# Side-chain changes in a minibinder against a mycobacterial YciI family protein

A helical lysine, flanked by alanines and reached by both helices of the starting binder, marks this site on a YciI family protein from an unclassified Mycobacterium. The binder has 78 residues. Every structure and every verdict on binding here comes from computation, not experiment.

Target sequence: MTVLPPELQQLEARMAKIPLFAIVMHATDKFQSPPTMQGAALLAKHLRYLLDLEDQNRLLAAGPLDRDAGGPVDGIAIIRADCREEAEAIAANEPLHKAGWRANTVRSWELNMGALTPAARAACEAAR

Starting binder: GEERRRTEARVADLKQDIHNDKRAIEVVKEWIAHAENSPDKSEANKKNIADLKKALAFLKEELVALIAEYKREAAKLQ

Here is the predicted structure of the unmutated complex.
């Protein structure tokens, strides 16, 4: 690997390189908007599941994508996990995925910069 | 063998479903209590409370069914 110019080395040194995972939650044709009564119960399961992950210091961020567009709503969650297999289990056990209303996929995601970086580092250090 | 492993996986899956239902029941009960203690006396809030009570009833019925299925599957491992 060639040596980077000093200016680029300085910028790269600012990168936090915090290894995390993204759970990308793709709404399926079963997703109903607005939800049915069974949909409200399923939403309660989904929200409690994510809030439990937050209480365990495993969820750094989560939220819907394009909620204002109408129709089925995708989501994304950024989680801390010790390995891909753990992250995949978290995604597979998620209630909207288990019910087939979303199809969850896991992507590794290195957090390098942004306002959330200090909180993410603290969350990772507290888990040790 | 493989049939035992599939049963063990099914049992673990059912345990997760049961856990999710129990946690959701707690949440829906809290939502009902909050809405009932609200000073909002509108017909919209009355409908909201009724809808939440229907969701709670659905979760409770689902939990009973999940526990029954769990017991059937777990018995295969005896």
């Amino acid at each position: 690997m060639t040596v980077l110019p000093p200016e680029l080395q300085q910028l790269e040194a600012r990168m936090a390189k915090i290894p995390l995972f993204a759970i990308v939650m793709h709404a399926t044709d079963k997703f109903q908007s607005p939800p049915t009564m069974q949909g409200a119960a399923l939403l309660a399961k989904h929200l409690r599941y994510l809030l439990d992950l937050e209480d365990q210091n495993r969820l750094l961020a989560a939220g819907p994508l394009d909620r204002d567009a109408g129709g089925p709503v995708d989501g994304i969650a950024i989680i801390r996990a010790d390995c891909r297999e753990e992250a995949e289990a978290i995604a597979a056990n998620e209630p909207l995925h288990k019910a087939g209303w979303r199809a969850n996929t896991v992507r590794s995601w290195e957090l390098n910069m942004g306002a959330l970086t200090p909180a993410a580092r603290a969350a990772c250090e507290a888990a040790r | 063998g493989e049939e035992r492993r599939r049963t063990e996986a099914r049992v673990a899956d059912l345990k997760q479903d049961i856990h999710n239902d129990k946690r959701a029941i707690e949440v829906v009960k809290e939502w009902i209590a909050h809405a009932e203690n609200s000073p909002d006396k509108s017909e919209a809030n009355k409908k909201n409370i009724a809808d939440l009570k229907k969701a709670l009833a659905f979760l409770k019925e689902e939990l009973v069914a999940l526990i029954a299925e769990y017991k059937r599957e777990a018995a295969k491992l005896q």

That lysine is target Lys45, which forms salt bridges with binder Asp21 on helix 1 and Glu62 on helix 2. Each trial makes one mutation in the baseline, the best binder so far.

## 1. Aspartate 17 to glutamate

Changing aspartate 17 to glutamate gives a design that is inferior by the score. In helix 1, Asp17 forms a salt bridge with target Lys98, but the variant has no reliable pose. Glutamate keeps the charge and adds a methylene, which suggests that charge alone is not enough here.

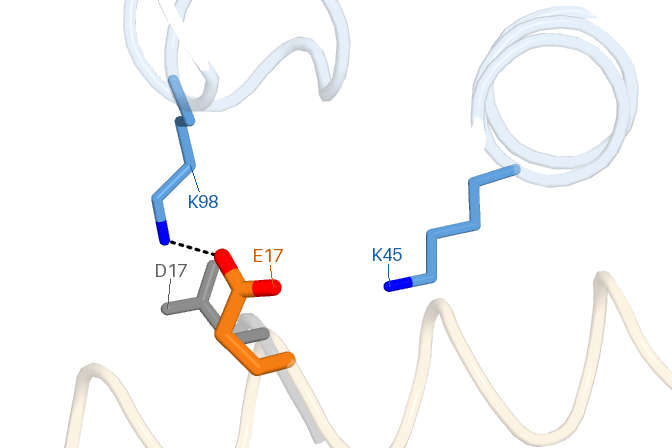
Aspartate 17 to glutamate is shown with target Lys45 and Lys98, with the old side chain gray, the new one orange and target residues blue. Throughout, dashed lines are the polar contacts of just the one model drawn; the text counts only contacts that most of the models share.

## 2. Arginine 23 to isoleucine

The mutation of arginine 23 to isoleucine is inferior to the baseline. Arg23, on helix 1, lies against target Arg48 despite their like charges and forms a salt bridge with target Asp52. The variant cannot be placed with confidence, perhaps because a short hydrocarbon cannot replace that ion pair.

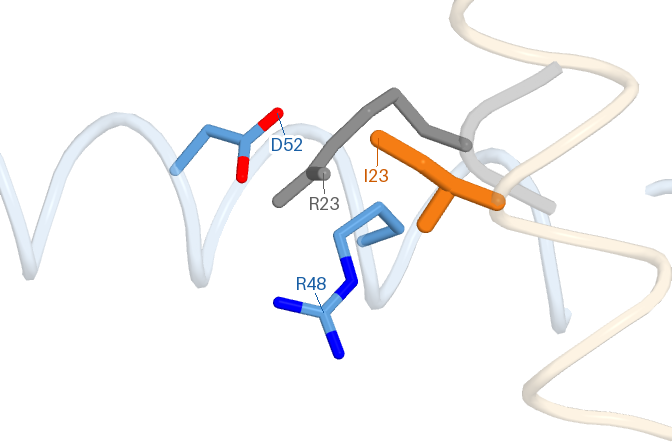
Arginine 23 to isoleucine is shown with target Arg48 and Asp52.

## 3. Arginine 23 to aspartate

With arginine 23 changed to aspartate, the score again marks the variant as inferior. An acid could in principle pair with target Arg48, but it gives up arginine's reach and may repel target Asp52. No dependable pose emerges to show what it does.

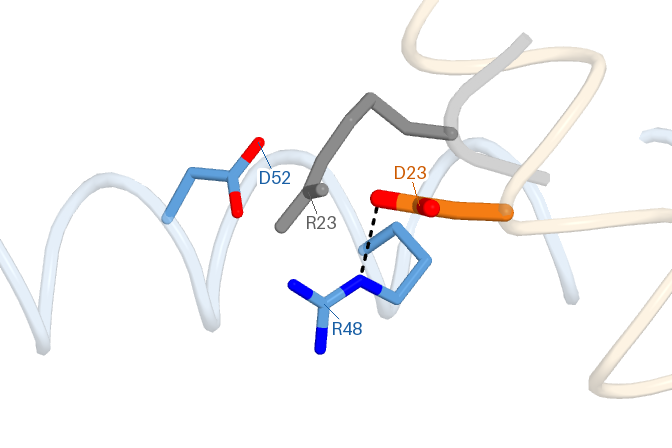
Aspartate replaces arginine 23 near target Arg48 and Asp52.

## 4. Aspartate 21 to asparagine

Mutating aspartate 21 to asparagine leaves the score essentially level, and the baseline stays. The salt bridge from helix 1 to target Lys45 gives way to a glancing contact, and binder Gln16 stops packing against target Lys98. This charge appears dispensable, possibly because binder Glu62 also pairs with Lys45.

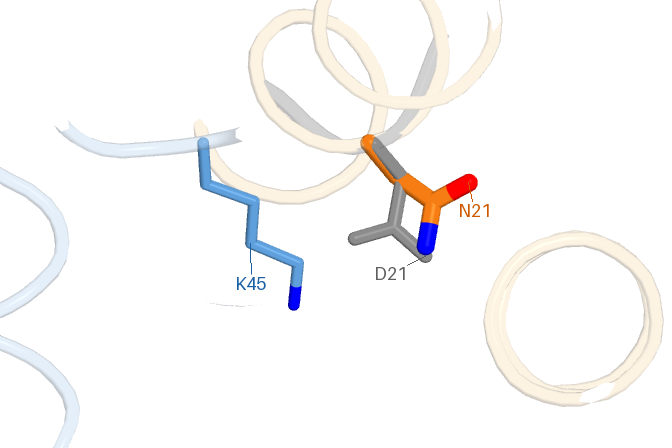
Aspartate 21 to asparagine is shown beside target Lys45.

## 5. Aspartate 17 to proline

Aspartate 17 to proline yields an inferior design. The variant has no trustworthy pose. Proline lacks both the charge to pair with target Lys98 and the backbone amide hydrogen that a helix normally uses, and either loss could matter.

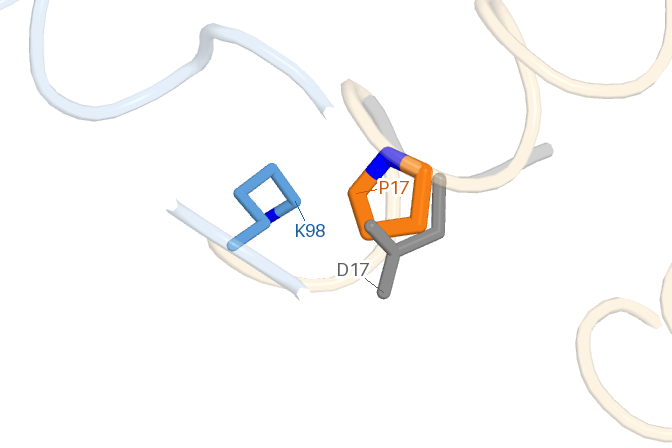
Aspartate 17 to proline is overlaid on the baseline pose, with target Lys98.

## 6. Aspartate 51 to leucine

Changing aspartate 51 to leucine is far superior by the score, and this design becomes the baseline. Asp51, on helix 2, has no persistent contact with the target, whereas leucine rests against Pro35 and Thr36 in a target loop and the adjoining helical Met37. Binder Val27 and Trp31 gain contacts with target Ala44 and Leu43, respectively, while binder Phe58 loses target Gln38.

The likely explanation is that a largely nonpolar patch gains a matching partner. Leucine can cover it without the cost of stripping water from a carboxylate.

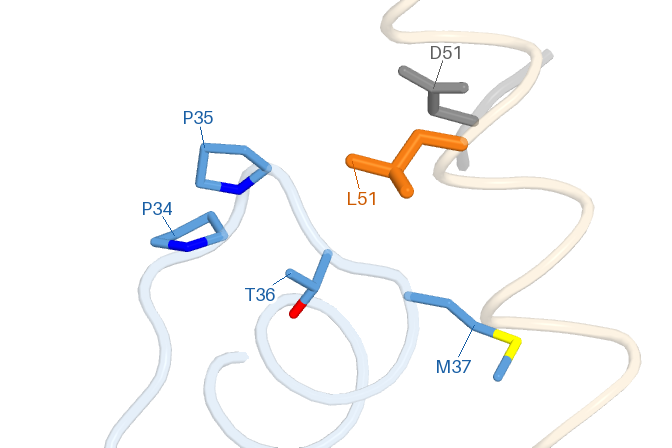
Aspartate 51 to leucine is shown with target Pro34, Pro35, Thr36 and Met37.

## 7. Arginine 23 to tryptophan

On the new baseline, arginine 23 to tryptophan proves far inferior. An indole ring might stack on target Arg48, but it cannot form a salt bridge with target Asp52, and the pose becomes uncertain. All three replacements remove a long, positively charged side chain, which is plausibly what this position needs.

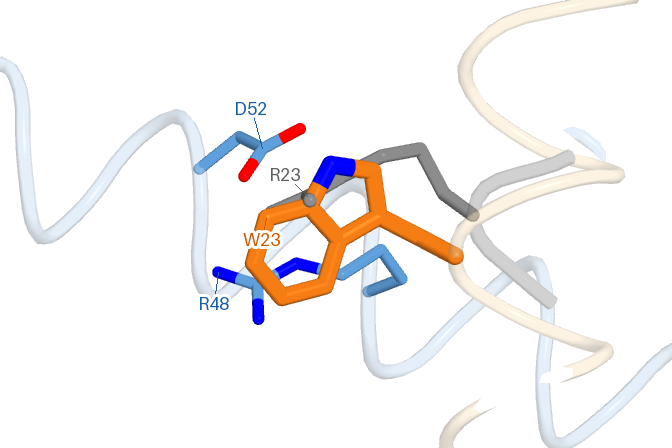
Tryptophan replaces arginine 23 near target Arg48 and Asp52.

## 8. Alanine 24 to glycine

The score rates alanine 24 to glycine as superior, so it joins Leu51 in the baseline. Ala24, on helix 1, packs against target Ala44 and Lys45, which glycine only grazes. Elsewhere, binder Asn20 gains a hydrogen bond to the backbone of target Asn93, and binder Leu59 picks up contact with Lys45.

Glycine usually destabilizes a helix, but removing the methyl group may let the binder settle into a better fit against the target.

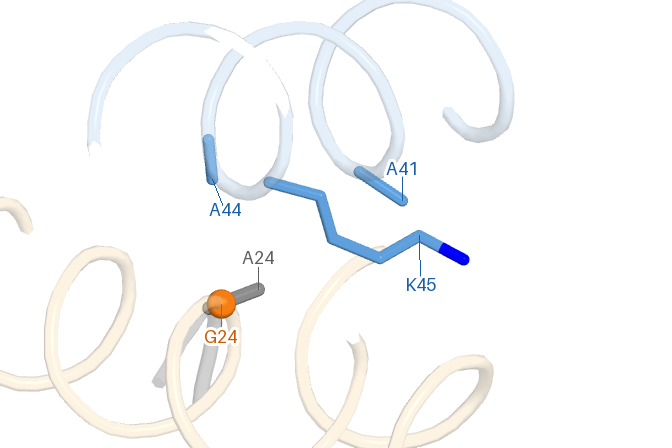
Alanine 24 to glycine is shown with target Ala41, Ala44 and Lys45.

## 9. Alanine 50 to valine

Alanine 50 to valine is indistinguishable from the baseline and is not kept. Although this helix 2 position neighbors binder Leu51, neither side chain makes lasting contact with the target. The added nonpolar surface seems to have nothing to cover.

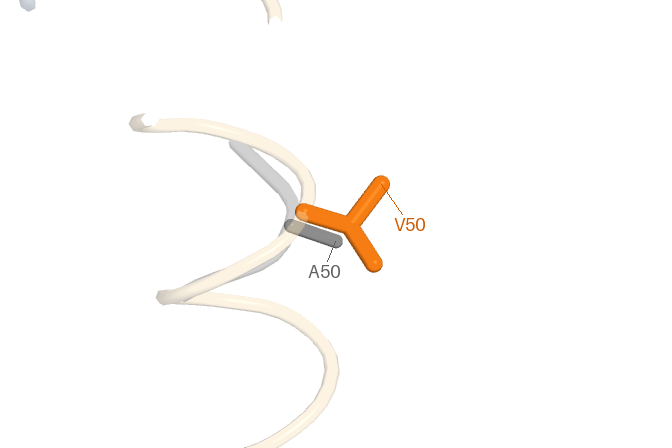
Alanine 50 to valine is shown, with no target residue close enough to draw.

## 10. Arginine 72 to alanine

Trimming arginine 72 to alanine makes no appreciable difference, and arginine is retained. The position lies late in helix 2 and does not engage the target before or after the mutation, which probably explains the tolerance.

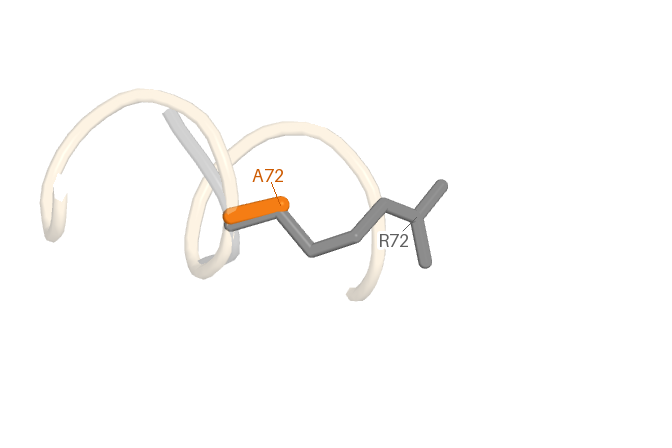
Arginine 72 to alanine is shown without target residues, as none lies nearby.

## 11. Leucine 51 to phenylalanine

Enlarging leucine 51 to phenylalanine produces an inferior score. The ring keeps target Thr36 and Met37 but trades Pro35 for Ala40. Binder Phe58 regains target Gln38, while binder Ala55 loses target Ala41. The bulkier, flat side chain may miss the loop proline and shift how helix 2 sits.

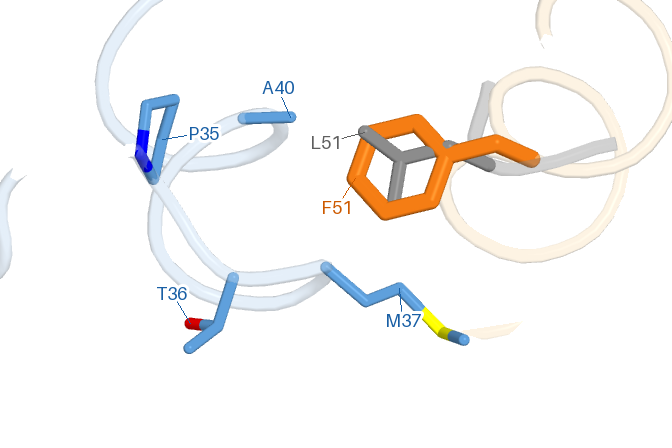
Leucine 51 to phenylalanine is shown with target Pro35, Thr36, Met37 and Ala40.

## 12. Leucine 51 to valine

Shortening leucine 51 to valine is about equivalent by the score, so leucine stays. Valine retains only target Pro35, while binder Ala55 gains contact with target Met37. Leucine and valine both reach Pro35, unlike aspartate and phenylalanine, suggesting that an aliphatic contact there matters more than covering the whole patch.

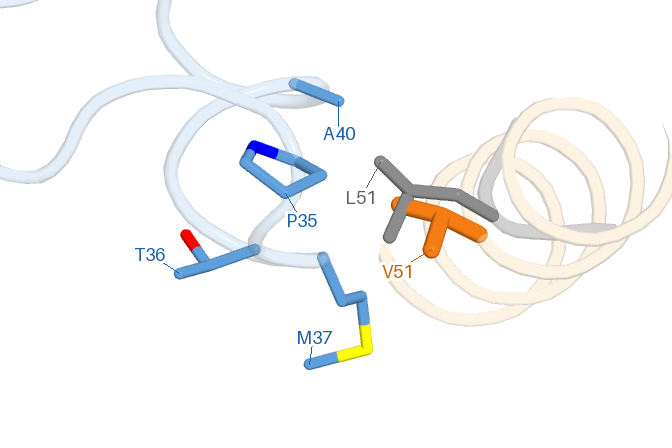
Valine replaces leucine 51 beside target Pro35, Thr36, Met37 and Ala40.

## 13. Leucine 59 to tyrosine

The design with leucine 59 changed to tyrosine is far inferior. From helix 2, Leu59 packs against target Ala41 and Lys45, whose long carbon chain offers nonpolar surface. The variant has no credible pose. A large ring with a polar tip may fit poorly between these helices.

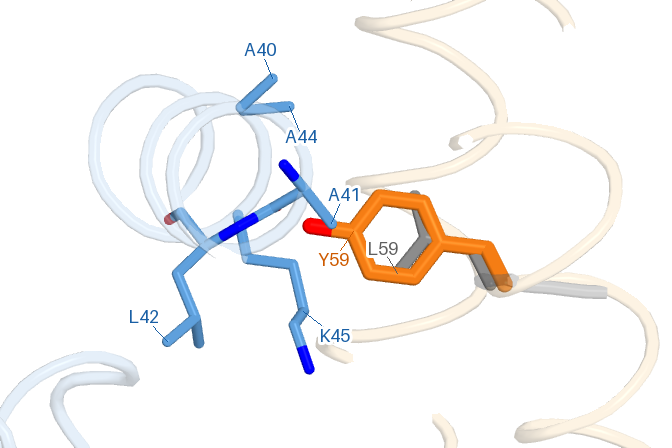
Leucine 59 to tyrosine is overlaid on the baseline pose, with target Ala40, Ala41, Leu42, Ala44 and Lys45.

## 14. Aspartate 21 to glutamate

Lengthening aspartate 21 to glutamate is inferior by the score. Glutamate keeps the salt bridge with target Lys45 and also packs against it, so the contacts do not explain the decline. Since the similarly sized asparagine is tolerated in place of aspartate, length may count for more than charge here.

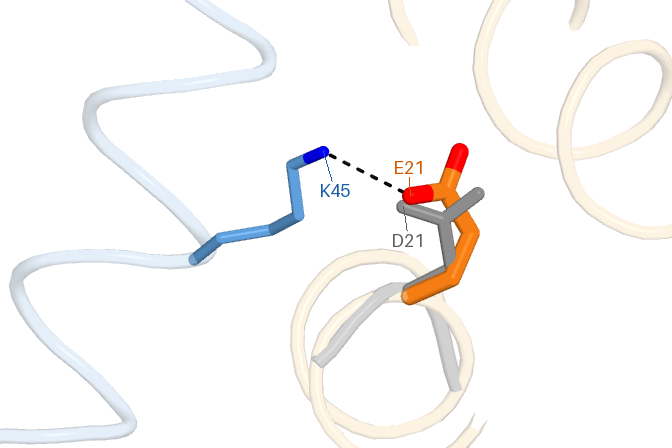
Aspartate 21 to glutamate is shown beside target Lys45.

## 15. Leucine 59 to glutamine

Leucine 59 to glutamine scores as far inferior to the baseline. Glutamine still touches target Ala41 but loses Lys45. Binder Asp21 also loses its salt bridge with Lys45, and binder Ala55 its contact with Ala41. Taken with tyrosine, this suggests that the position needs a compact, wholly nonpolar side chain, which may also support the neighboring contacts.

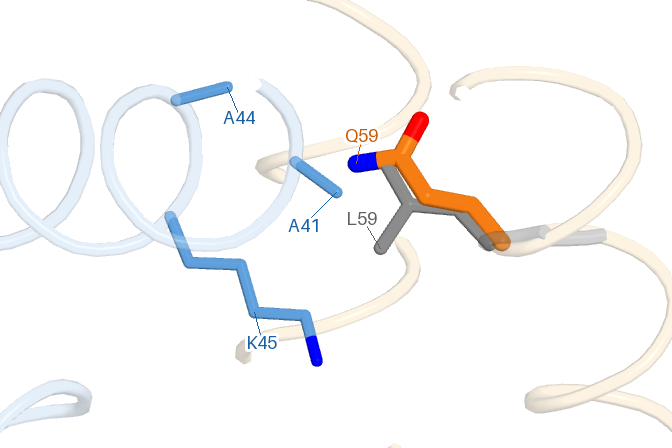
Leucine 59 to glutamine is shown with target Ala41, Ala44 and Lys45.

## 16. Aspartate 17 to proline

Repeated on the baseline carrying Gly24 and Leu51, aspartate 17 to proline is far inferior. This time a pose is available: proline touches target Lys98 without a salt bridge, and binder Gln16 loses its packing on that lysine. Together with the glutamate result, this points to a need for a short acid in a regular helix.

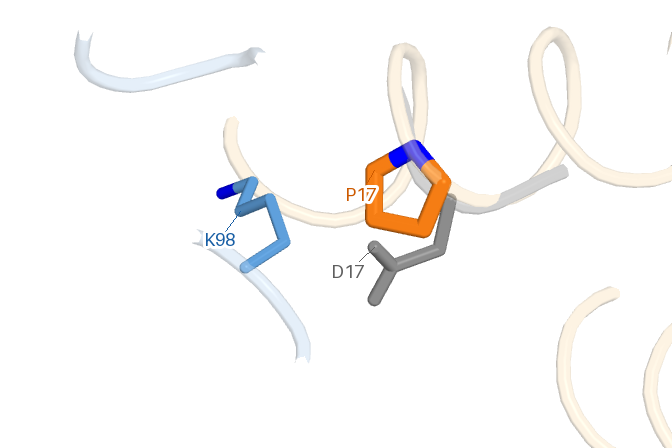
Proline replaces aspartate 17 beside target Lys98.

## 17. Lysine 54 to valine

Exchanging lysine 54 for valine gives an inferior variant. Both side chains pack against target Met37 from helix 2, so the contacts leave the result unexplained. Valine's shorter reach or lower helix propensity could contribute.

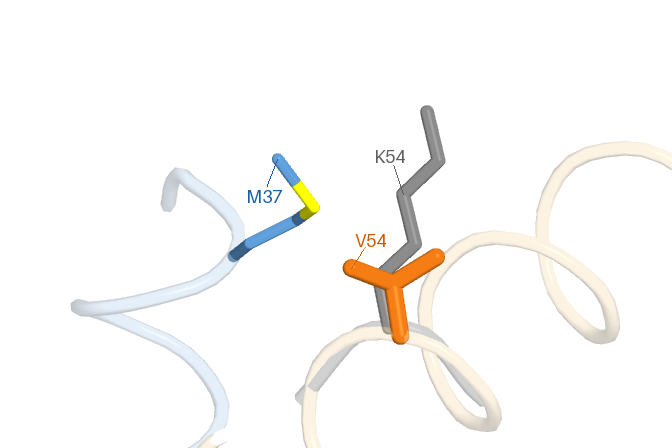
Lysine 54 to valine is shown with target Met37.

## The final design

The best design carries two mutations, aspartate 51 to leucine and alanine 24 to glycine. It is far superior to the starting binder by the score, and its interface is predicted with confidence.

Final binder: GEERRRTEARVADLKQDIHNDKRGIEVVKEWIAHAENSPDKSEANKKNIALLKKALAFLKEELVALIAEYKREAAKLQ

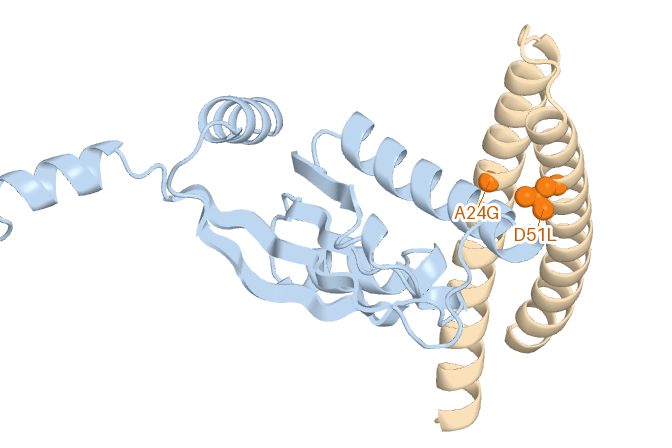
The final complex shows the target in pale blue and the binder in pale orange, with the changed side chains as orange spheres.

## What the target wants from a binder

On helix 2, the predictions favor leucine or valine at position 51 against target Pro35, leucine at 59 against target Ala41 and Lys45, and lysine over valine at 54 beside target Met37. On helix 1, they favor aspartate at 17 for target Lys98, arginine at 23 for target Asp52 and Arg48, and glycine at 24 opposite target Ala44 and Lys45. Position 21 accepts a short polar side chain, charged or neutral.

Other modelled contacts go untested by mutation. Binder Val27, Trp31, Ala55 and Phe58 cover the target helix from Met37 to Arg48, binder Gln16 and Asn20 hydrogen bond to target Asn93, and binder Asp13 and Glu62 pair with target Lys98 and Lys45, respectively.

The predictions disfavor lengthening the acids at 17 and 21, proline at 17, loss of the arginine at 23, aspartate or phenylalanine at 51, and bulky or polar side chains at 59. The mutations at 50 and 72, which lack steady target contact, bring no predicted gain.